# Substitutions in a minibinder against an SGNH hydrolase-type esterase domain-containing protein

The target was an SGNH hydrolase-type esterase domain-containing protein from Bdelloidea, possibly a single domain of it.

Target sequence: MSVVLPWTKIYAVPYVDFISVGNKIPYEAESHKILEAINNAVRNAAAEAKIGFIDSVIPAFLGHEMYSADPYADGLDNLKNVFHPNQKGYEMIGKVVAAYIKLH

Starting minibinder: QIIIFFPIPEPPDSPEARAQNEKNAKIMLRAVREELKKAGFDDADKLELILIFVDLDGVAFVFSLN

A model of the two together, with the target as the first chain:
């Protein structure tokens, strides 16, 4: 990833907070903290590499965690895509990414 | 080229993992095209998925205007 052609733009998307809310799984609070630490590390690495970190994806997923009423991420009920954005999630990410690319 | 990197650990390479990543990348591509068209970028439909790159740190979807 560090070798980039001058006409190529690289963007990093945050690891979306797929972790449920309301004590639906063990170690929920700890898992949220680990995810936050990962995103801080990715944000810092992106800044060092001078690539865009699309922070706005994080608030777009608030309230859409796995096992929520309207999830944007898959939990254990879809092992093929577990802990990844689902169709609604990738649709939302696409909208946010397009807006970011337009500006940056 | 536009490279979108997701820092999500991926399973070992397999036909099933490749199929899922391709499905996800196409969903995202459609949404990006739609939003760019709304913004007046007439060339949005020329944007294509050309490569999916997987390593231990995550997955990259590579899009290019054709």
């Amino acid at each position: 990833m560090s070798v980039v052609l001058p006409w190529t733009k690289i963007y990093a998307v945050p690891y979306v907070d797929f972790i449920s809310v309301g004590n639906k799984i063990p170690y929920e609070a700890e898992s949220h903290k680990i995810l936050e630490a990962i995103n801080n590390a990715v944000r810092n690495a992106a800044a060092e590499a001078k690539i865009g970190f699309i922070d706005s994806v994080i608030p777009a997923f608030l309230g859409h965690e796995m096992y929520s009423a309207d999830p944007y991420a898959d939990g254990l009920d879809n092992l093929k895509n577990v802990f990844h954005p689902n169709q609604k999630g990738y649709e939302m990410i696409g909208k946010v990414v397009a807006a970011y690319i337009k500006l940056h | 080229q536009i490279i979108i990197f997701f820092p999500i650990p991926e399973p070992p390479d397999s036909p099933e993992a490749r199929a899922q990543n391709e499905k996800n990348a196409k969903i995202m591509l459609r949404a990006v095209r739609e939003e760019l068209k709304k913004a007046g970028f007439d060339d949005a439909d020329k944007l294509e998925l050309i490569l999916i790159f997987v390593d231990l740190d995550g997955v990259a979807f590579v899009f290019s205007l054709n």

Nothing was measured in the laboratory; every structure and outcome here is a computed prediction.

## F5Y/I8Y/M28Y

The first mutant, F5Y/I8Y/M28Y, gave a predicted loss against the starting design. In the binder's first strand, Tyr5 kept the backbone hydrogen bonds to the target's Tyr11 and Val13 and added packing on Ile10. The helical Tyr28 added target Gly94 to methionine's partners, Tyr90, Ile93 and Val97. In the binder's loop, however, Tyr8 only grazed target Tyr15 and His84, where isoleucine had packed. That loosening may have outweighed the additions.

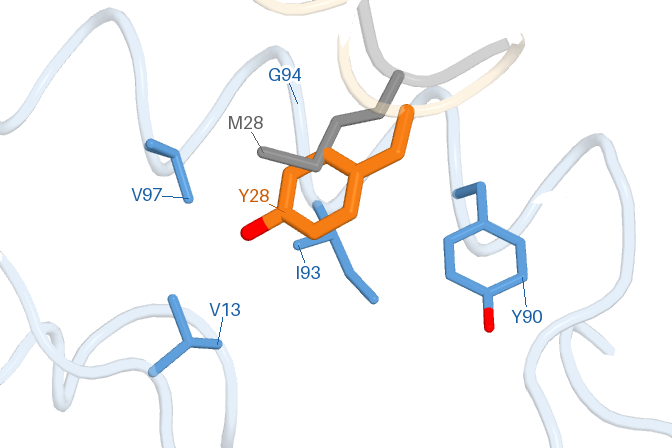
M28Y beside target Val13, Tyr90, Ile93, Gly94 and Val97, with the old side chain gray, the new one orange and the target blue. Only one of the repeated predictions is pictured each time, with dashes for its possible hydrogen bonds; the text goes by what most predictions agree on, which may be fewer bonds.

## E35S

With E35S, computed binding went down. Glu35, in the binder's helix, had rested against the target's Lys95 and Ala98, which serine hardly reached. Length probably mattered here, and perhaps also a negative charge near the lysine, although no salt bridge was seen.

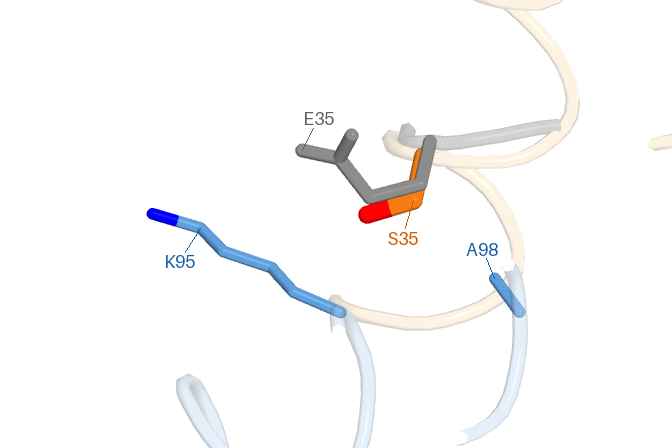
E35S with target Lys95 and Ala98.

## I4N/I8L/I27W

I4N/I8L/I27W produced a predicted loss, and the binder docked differently. The polar Asn4 gave up isoleucine's packing on target Tyr11, while Leu8 kept Tyr15 but exchanged His84 for Phe18. The bulky Trp27 met target Asn86, Gln87 and Tyr90, leaving Glu91. With the whole pose altered, no single substitution could be blamed.

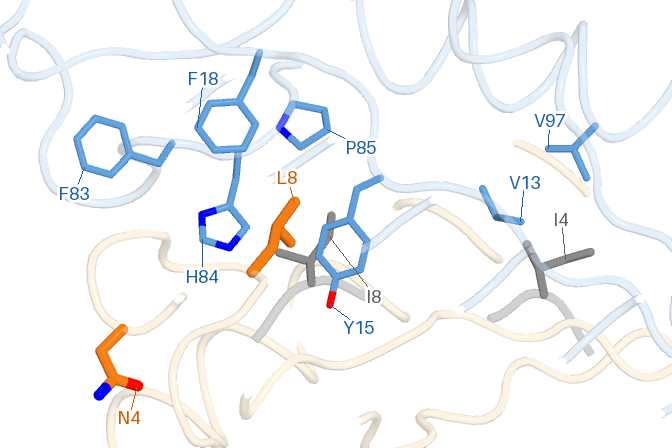
I8L and I4N among target Val13, Tyr15, Phe18, His84 and Val97.

## I3F/F6K/E35Q

Computed binding fell steeply for I3F/F6K/E35Q, and no reliable complex emerged. The binder's Ile3 had paired with the target strand and packed on Thr8 and Ile10, while its Phe6 had covered target Val13, Tyr90 and Ile93. A charged lysine on that hydrophobic patch was a plausible cause, but the bulkier Phe3 and uncharged Gln35 could have contributed.

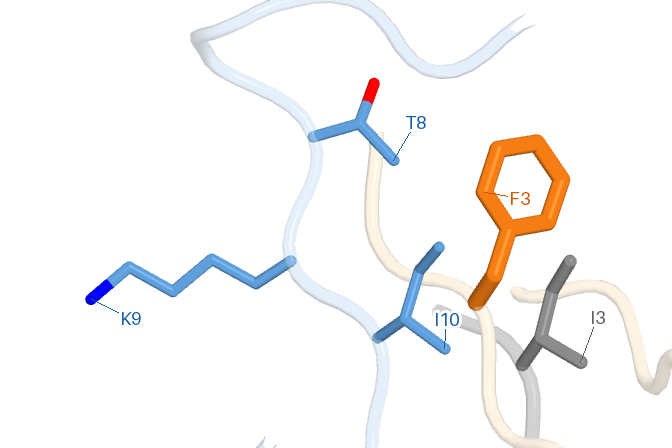
I3F near target Thr8, Lys9 and Ile10.

## I27V

I27V brought a predicted gain and became the best design so far. Although one carbon smaller, valine retained the binder helix's packing on target Gln87, Tyr90 and Glu91. Elsewhere, binder Ile2 left target Ile101, and binder Ile8 left Tyr15 and His84, so the contacts did not explain the improvement.

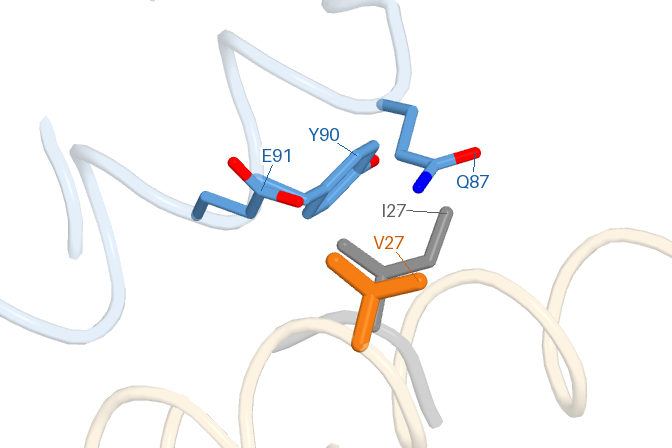
I27V against target Gln87, Tyr90 and Glu91.

## A31S

Added to I27V, A31S left computed binding essentially unchanged and was not kept. Like alanine, serine fitted against the target's Glu91 and Gly94, and it also formed hydrogen bonds to the backbone of Glu91 and Lys95. These may only have repaid the cost of taking a hydroxyl out of water.

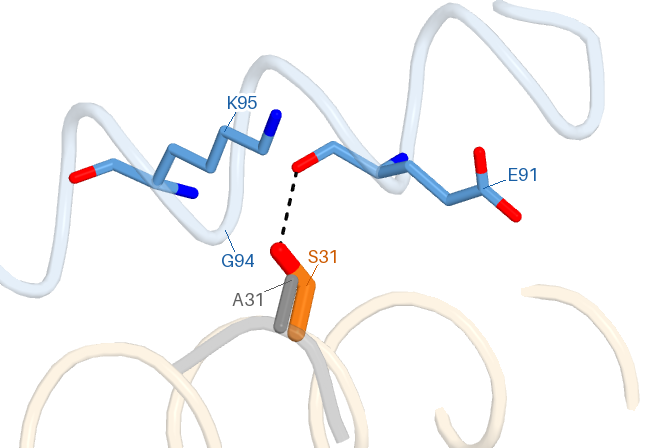
A31S beside target Glu91, Gly94 and Lys95.

## N24L/E35I

A large predicted loss followed N24L/E35I, whose binding mode could not be modelled with confidence. In the binder's helix, Asn24 had lain on target Tyr90, and Glu35 on Lys95 and Ala98. Both replacements were purely hydrophobic, which may have suited these partly polar surroundings poorly.

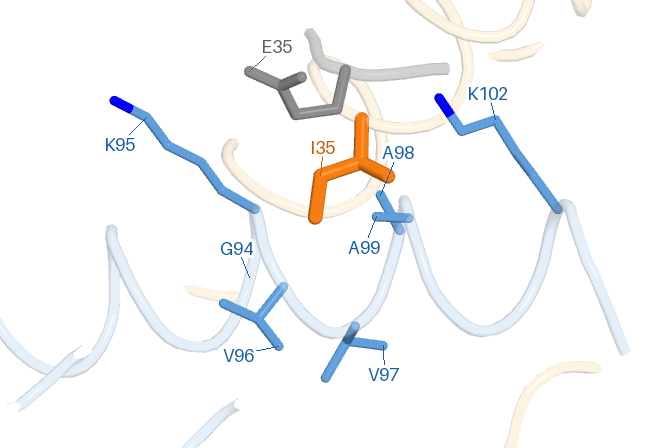
E35I, laid onto the earlier design's pose, near target Lys95, Ala98 and Lys102.

## E35K/L36M

E35K/L36M sent computed binding sharply down, again without a dependable pose. Lys35 reversed the charge next to the target's Lys95, and a flexible methionine replaced the leucine that had packed on target Ala98 and Lys102. Repulsion between the lysines was conceivable but was not tested alone.

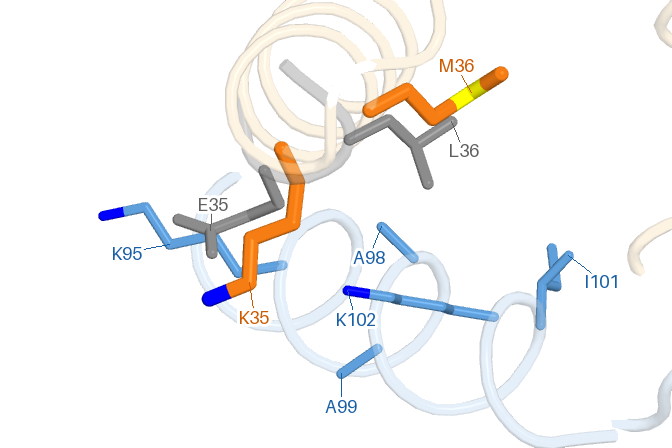
E35K and L36M with target Lys95, Ala98, Ala99, Ile101 and Lys102.

## F5I/P9F

For F5I/P9F the predicted gain was large, and both substitutions joined I27V in the best design so far. Ile5, a β-branched residue well suited to strands, preserved the backbone bonds to target Tyr11 and Val13 and added packing on Ile10. In the binder's loop, Pro9 had lacked a lasting contact, whereas Phe9 reached target Tyr15, Phe18 and Leu35. Covering this largely aromatic patch probably helped, though the two substitutions were never separated.

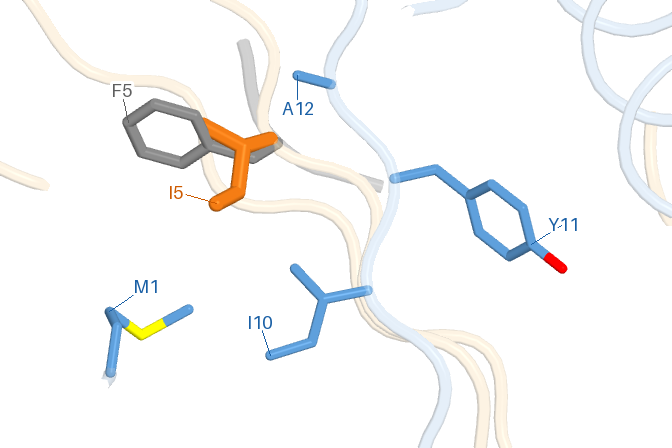
F5I beside target Met1, Ile10, Tyr11 and Ala12.

## L56R

L56R lowered computed binding relative to this new design. Leu56, in a binder loop, had packed on the target's Tyr15, but arginine found no stable partner, and binder Phe9 lost target Leu35. A hydrophobic neighbor apparently suited Tyr15 better than a long, charged one.

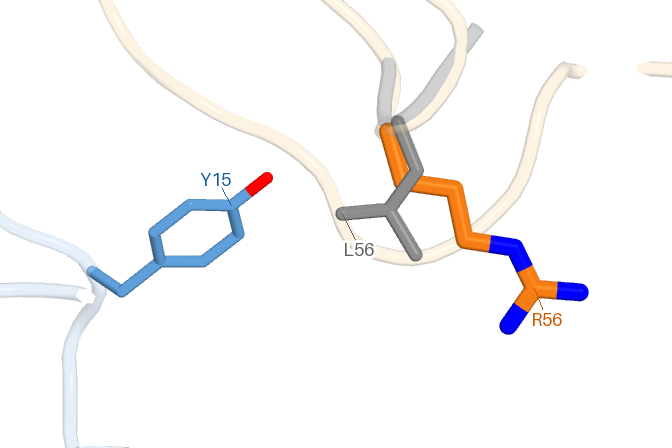
L56R next to target Tyr15.

## F6M/A31M

The F6M/A31M mutant showed a large predicted loss. Met6 held the target's Val13 and Tyr90 but not Ile93, which phenylalanine had reached. Met31 kept target Glu91 but lay on Tyr90 instead of Gly94. Because glycine lets a neighboring helix approach closely, a long side chain opposite it may have disturbed the fit.

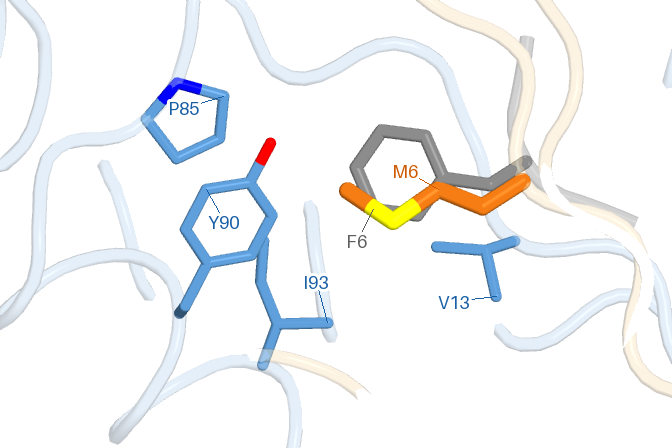
F6M among target Val13, Pro85, Tyr90 and Ile93.

## A31S/V32T/K46E

Computed binding went up with A31S/V32T/K46E, and all three substitutions were carried forward. Ser31 kept alanine's packing and hydrogen-bonded to the backbone of target Glu91. Thr32, similar in shape to valine, bonded to the backbone of target Gly94 and packed on Ala98 in place of Val97. Binder loop residue 46 had no steady target contact as either lysine or glutamate. Since A31S had been neutral in an earlier design, the benefit may have come from its companions or from the combination.

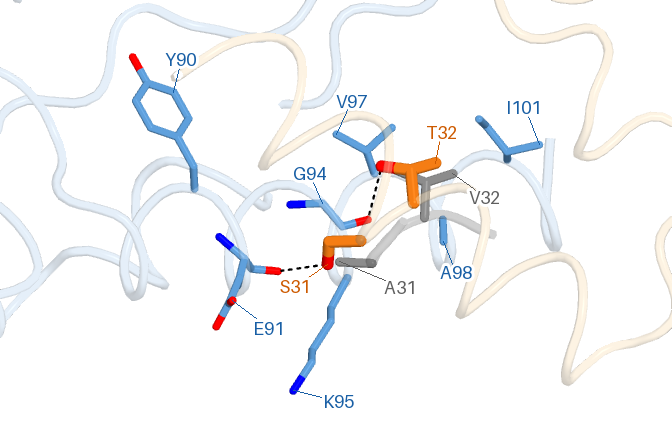
A31S and V32T facing target Glu91, Gly94, Val97 and Ala98.

## F41Y

F41Y caused a large predicted loss against the updated design. In its binder loop, tyrosine packed on the target's Lys102 as phenylalanine had, and added a hydrogen bond to that residue's backbone. The contacts offered no explanation, but showed that an extra hydrogen bond need not improve computed binding.

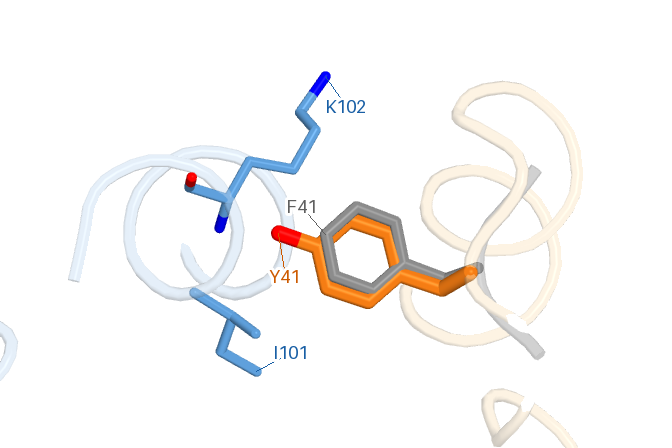
F41Y beside target Ile101 and Lys102.

## M28L/F41H

With M28L/F41H, computed binding dropped far below that of the best design so far. The shorter Leu28 kept target Ile93 but lost Tyr90, and His41 moved from target Lys102 to Ile101. The binder's Ser31 also lost its packing on target Gly94, and Thr32 its hydrogen bond there, suggesting that the helices fitted less closely.

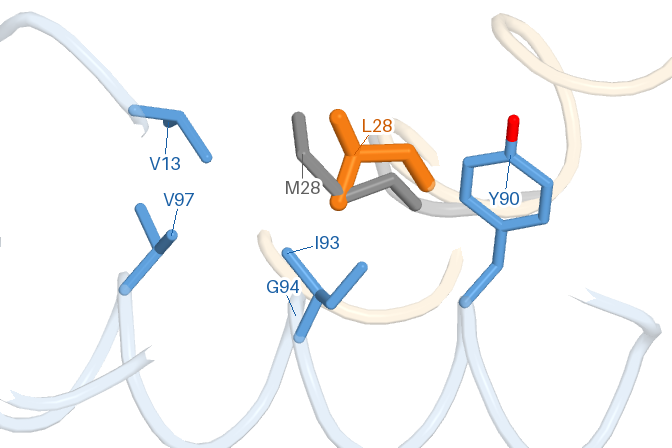
M28L among target Val13, Tyr90, Ile93, Gly94 and Val97.

## I3F/I8V/M28Y

I3F/I8V/M28Y resulted in a large predicted loss. Phe3 reproduced isoleucine's contacts with the target strand, Val8 kept the backbone bond to target Tyr15 and added His84, and Tyr28 added target Gly94 and Val97. Elsewhere, the binder's Ile5, Phe9 and Gln20 lost target Ala12, Pro85 and Asn81, respectively. The larger rings may have displaced the binder, although neither was tested alone.

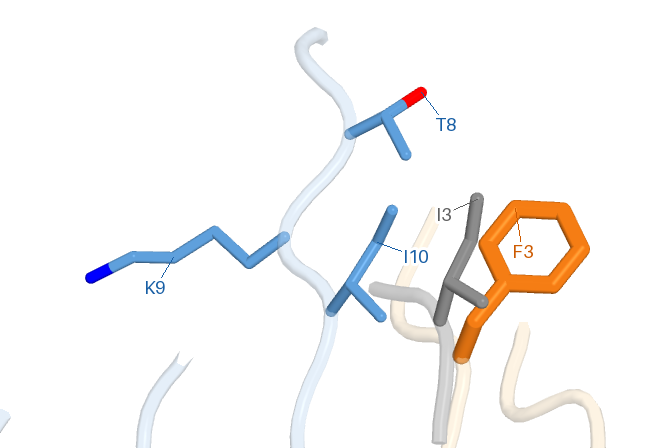
I3F against target Thr8, Lys9 and Ile10.

## S31P/L36I

Computed binding was much reduced by S31P/L36I. Ile36 retained leucine's packing on target Ala98 and Ile101, but Pro31 lost both the hydrogen bond to target Glu91 and the contact with Gly94. Proline lacks a backbone amide hydrogen and tends to bend helices, making it the likelier cause.

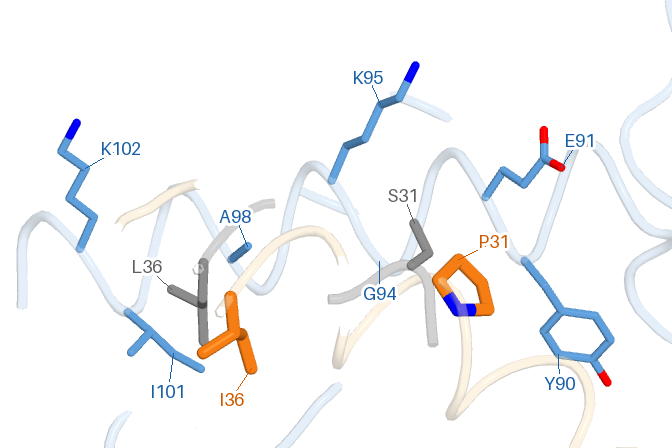
S31P and L36I facing target Glu91, Gly94, Ala98 and Ile101.

## L36F/A39L/I52F

L36F/A39L/I52F registered a predicted loss. The enlarged helix residues gained no partners, Phe36 staying on target Ala98 and Ile101, and Leu39 on Lys102. In the binder's second strand, Phe52 exchanged a backbone hydrogen bond to target Tyr15 for packing on Tyr15 and Val42. The added bulk apparently did not compensate for that bond.

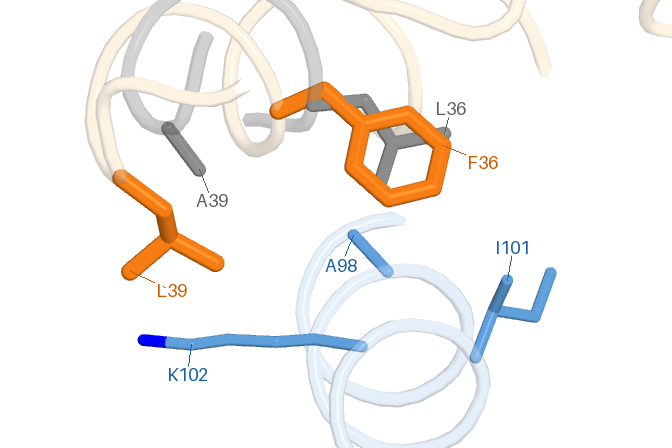
L36F and A39L near target Ala98, Ile101 and Lys102.

## F41M/V54D

After F41M/V54D, computed binding declined sharply. Met41 still rested on the target's Lys102. In the second strand, Val54 had packed on target Tyr15 and Ile38 and bonded to Tyr15 through its backbone. Asp54 still packed on and bonded to Tyr15 but lost Ile38, and binder Ile8 lost its own bond to Tyr15. A charge probably suited this hydrophobic site poorly, though removing Phe41 may also have mattered.

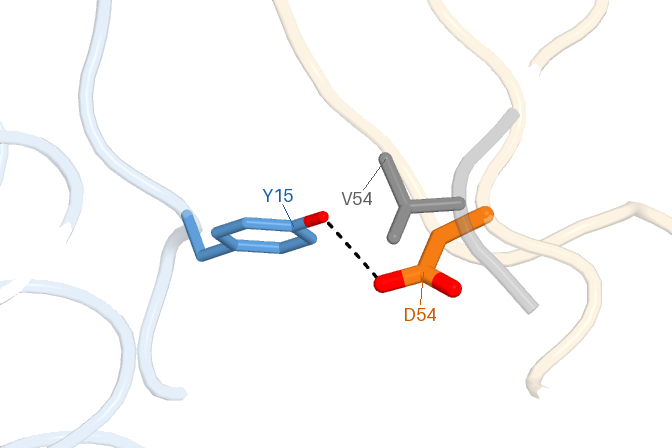
V54D beside target Tyr15, with the old binder laid onto the new pose.

## F6I/F41Q/F53V

F6I/F41Q/F53V led to a predicted loss. Ile6 packed on target Val13 rather than Tyr90, Gln41 scarcely reached target Lys102, and Val53 gave up phenylalanine's marginal contact with target Tyr15. Binder Ile8 also lost its bond to Tyr15. Removing three rings presumably thinned the packing, but their separate effects were unresolved.

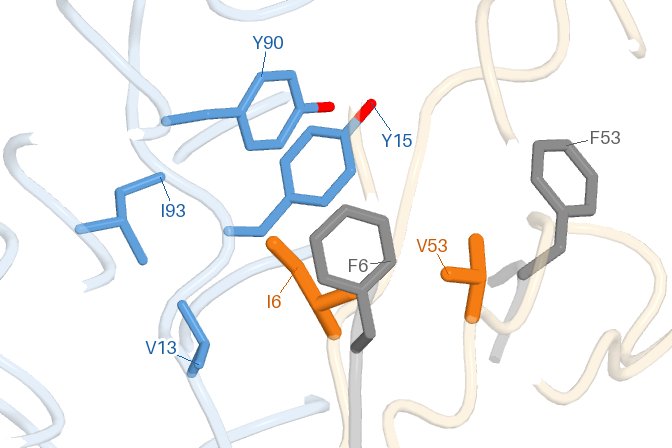
F6I and F53V with target Val13, Tyr15, Tyr90 and Ile93.

## The final design and the target's preferences

The best design overall combined F5I, P9F, I27V, A31S, V32T and K46E. It showed a large predicted gain over the start, with a confidently modelled interface.

Final sequence: QIIIIFPIFEPPDSPEARAQNEKNAKVMLRSTREELKKAGFDDADELELILIFVDLDGVAFVFSLN

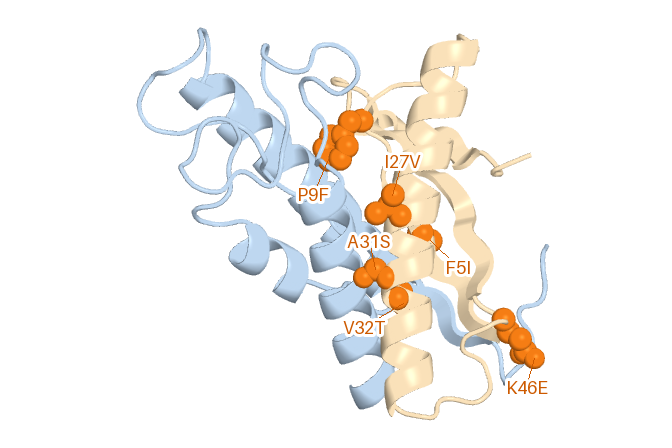
The whole final complex, with the target pale blue, the binder pale orange and side chains that differ from the start as orange spheres.

The predictions favored a binder strand paired through residues 1, 3 and 5 with the target's Lys9, Tyr11 and Val13, with isoleucines at 3 and 5 covering Ile10. Beside it, they favored hydrophobic cover around target Tyr15, from binder Phe9, Val54 and Leu56, together with backbone hydrogen bonds from residues 8, 52 and 54. Binder Phe6 and Met28 shared target Tyr90, and every mutant replacing either had lower computed binding, though always with other substitutions present.

Along the target's helix, the predictions favored compact binder residues: valine at 27, and serine and threonine at 31 and 32, whose hydroxyls could reach the backbone around Gly94. Further along, they favored the long, acidic Glu35 beside target Lys95, Leu36 on Ala98 and Ile101, and Phe41 on Lys102.

The clearest changes to avoid, each a predicted loss on its own, were shortening binder Glu35 to serine, placing arginine at 56 and adding a hydroxyl to Phe41. Combined mutants argued more tentatively against charges at 6 or 54, bulk or proline at 31, and larger rings at 3 or 28.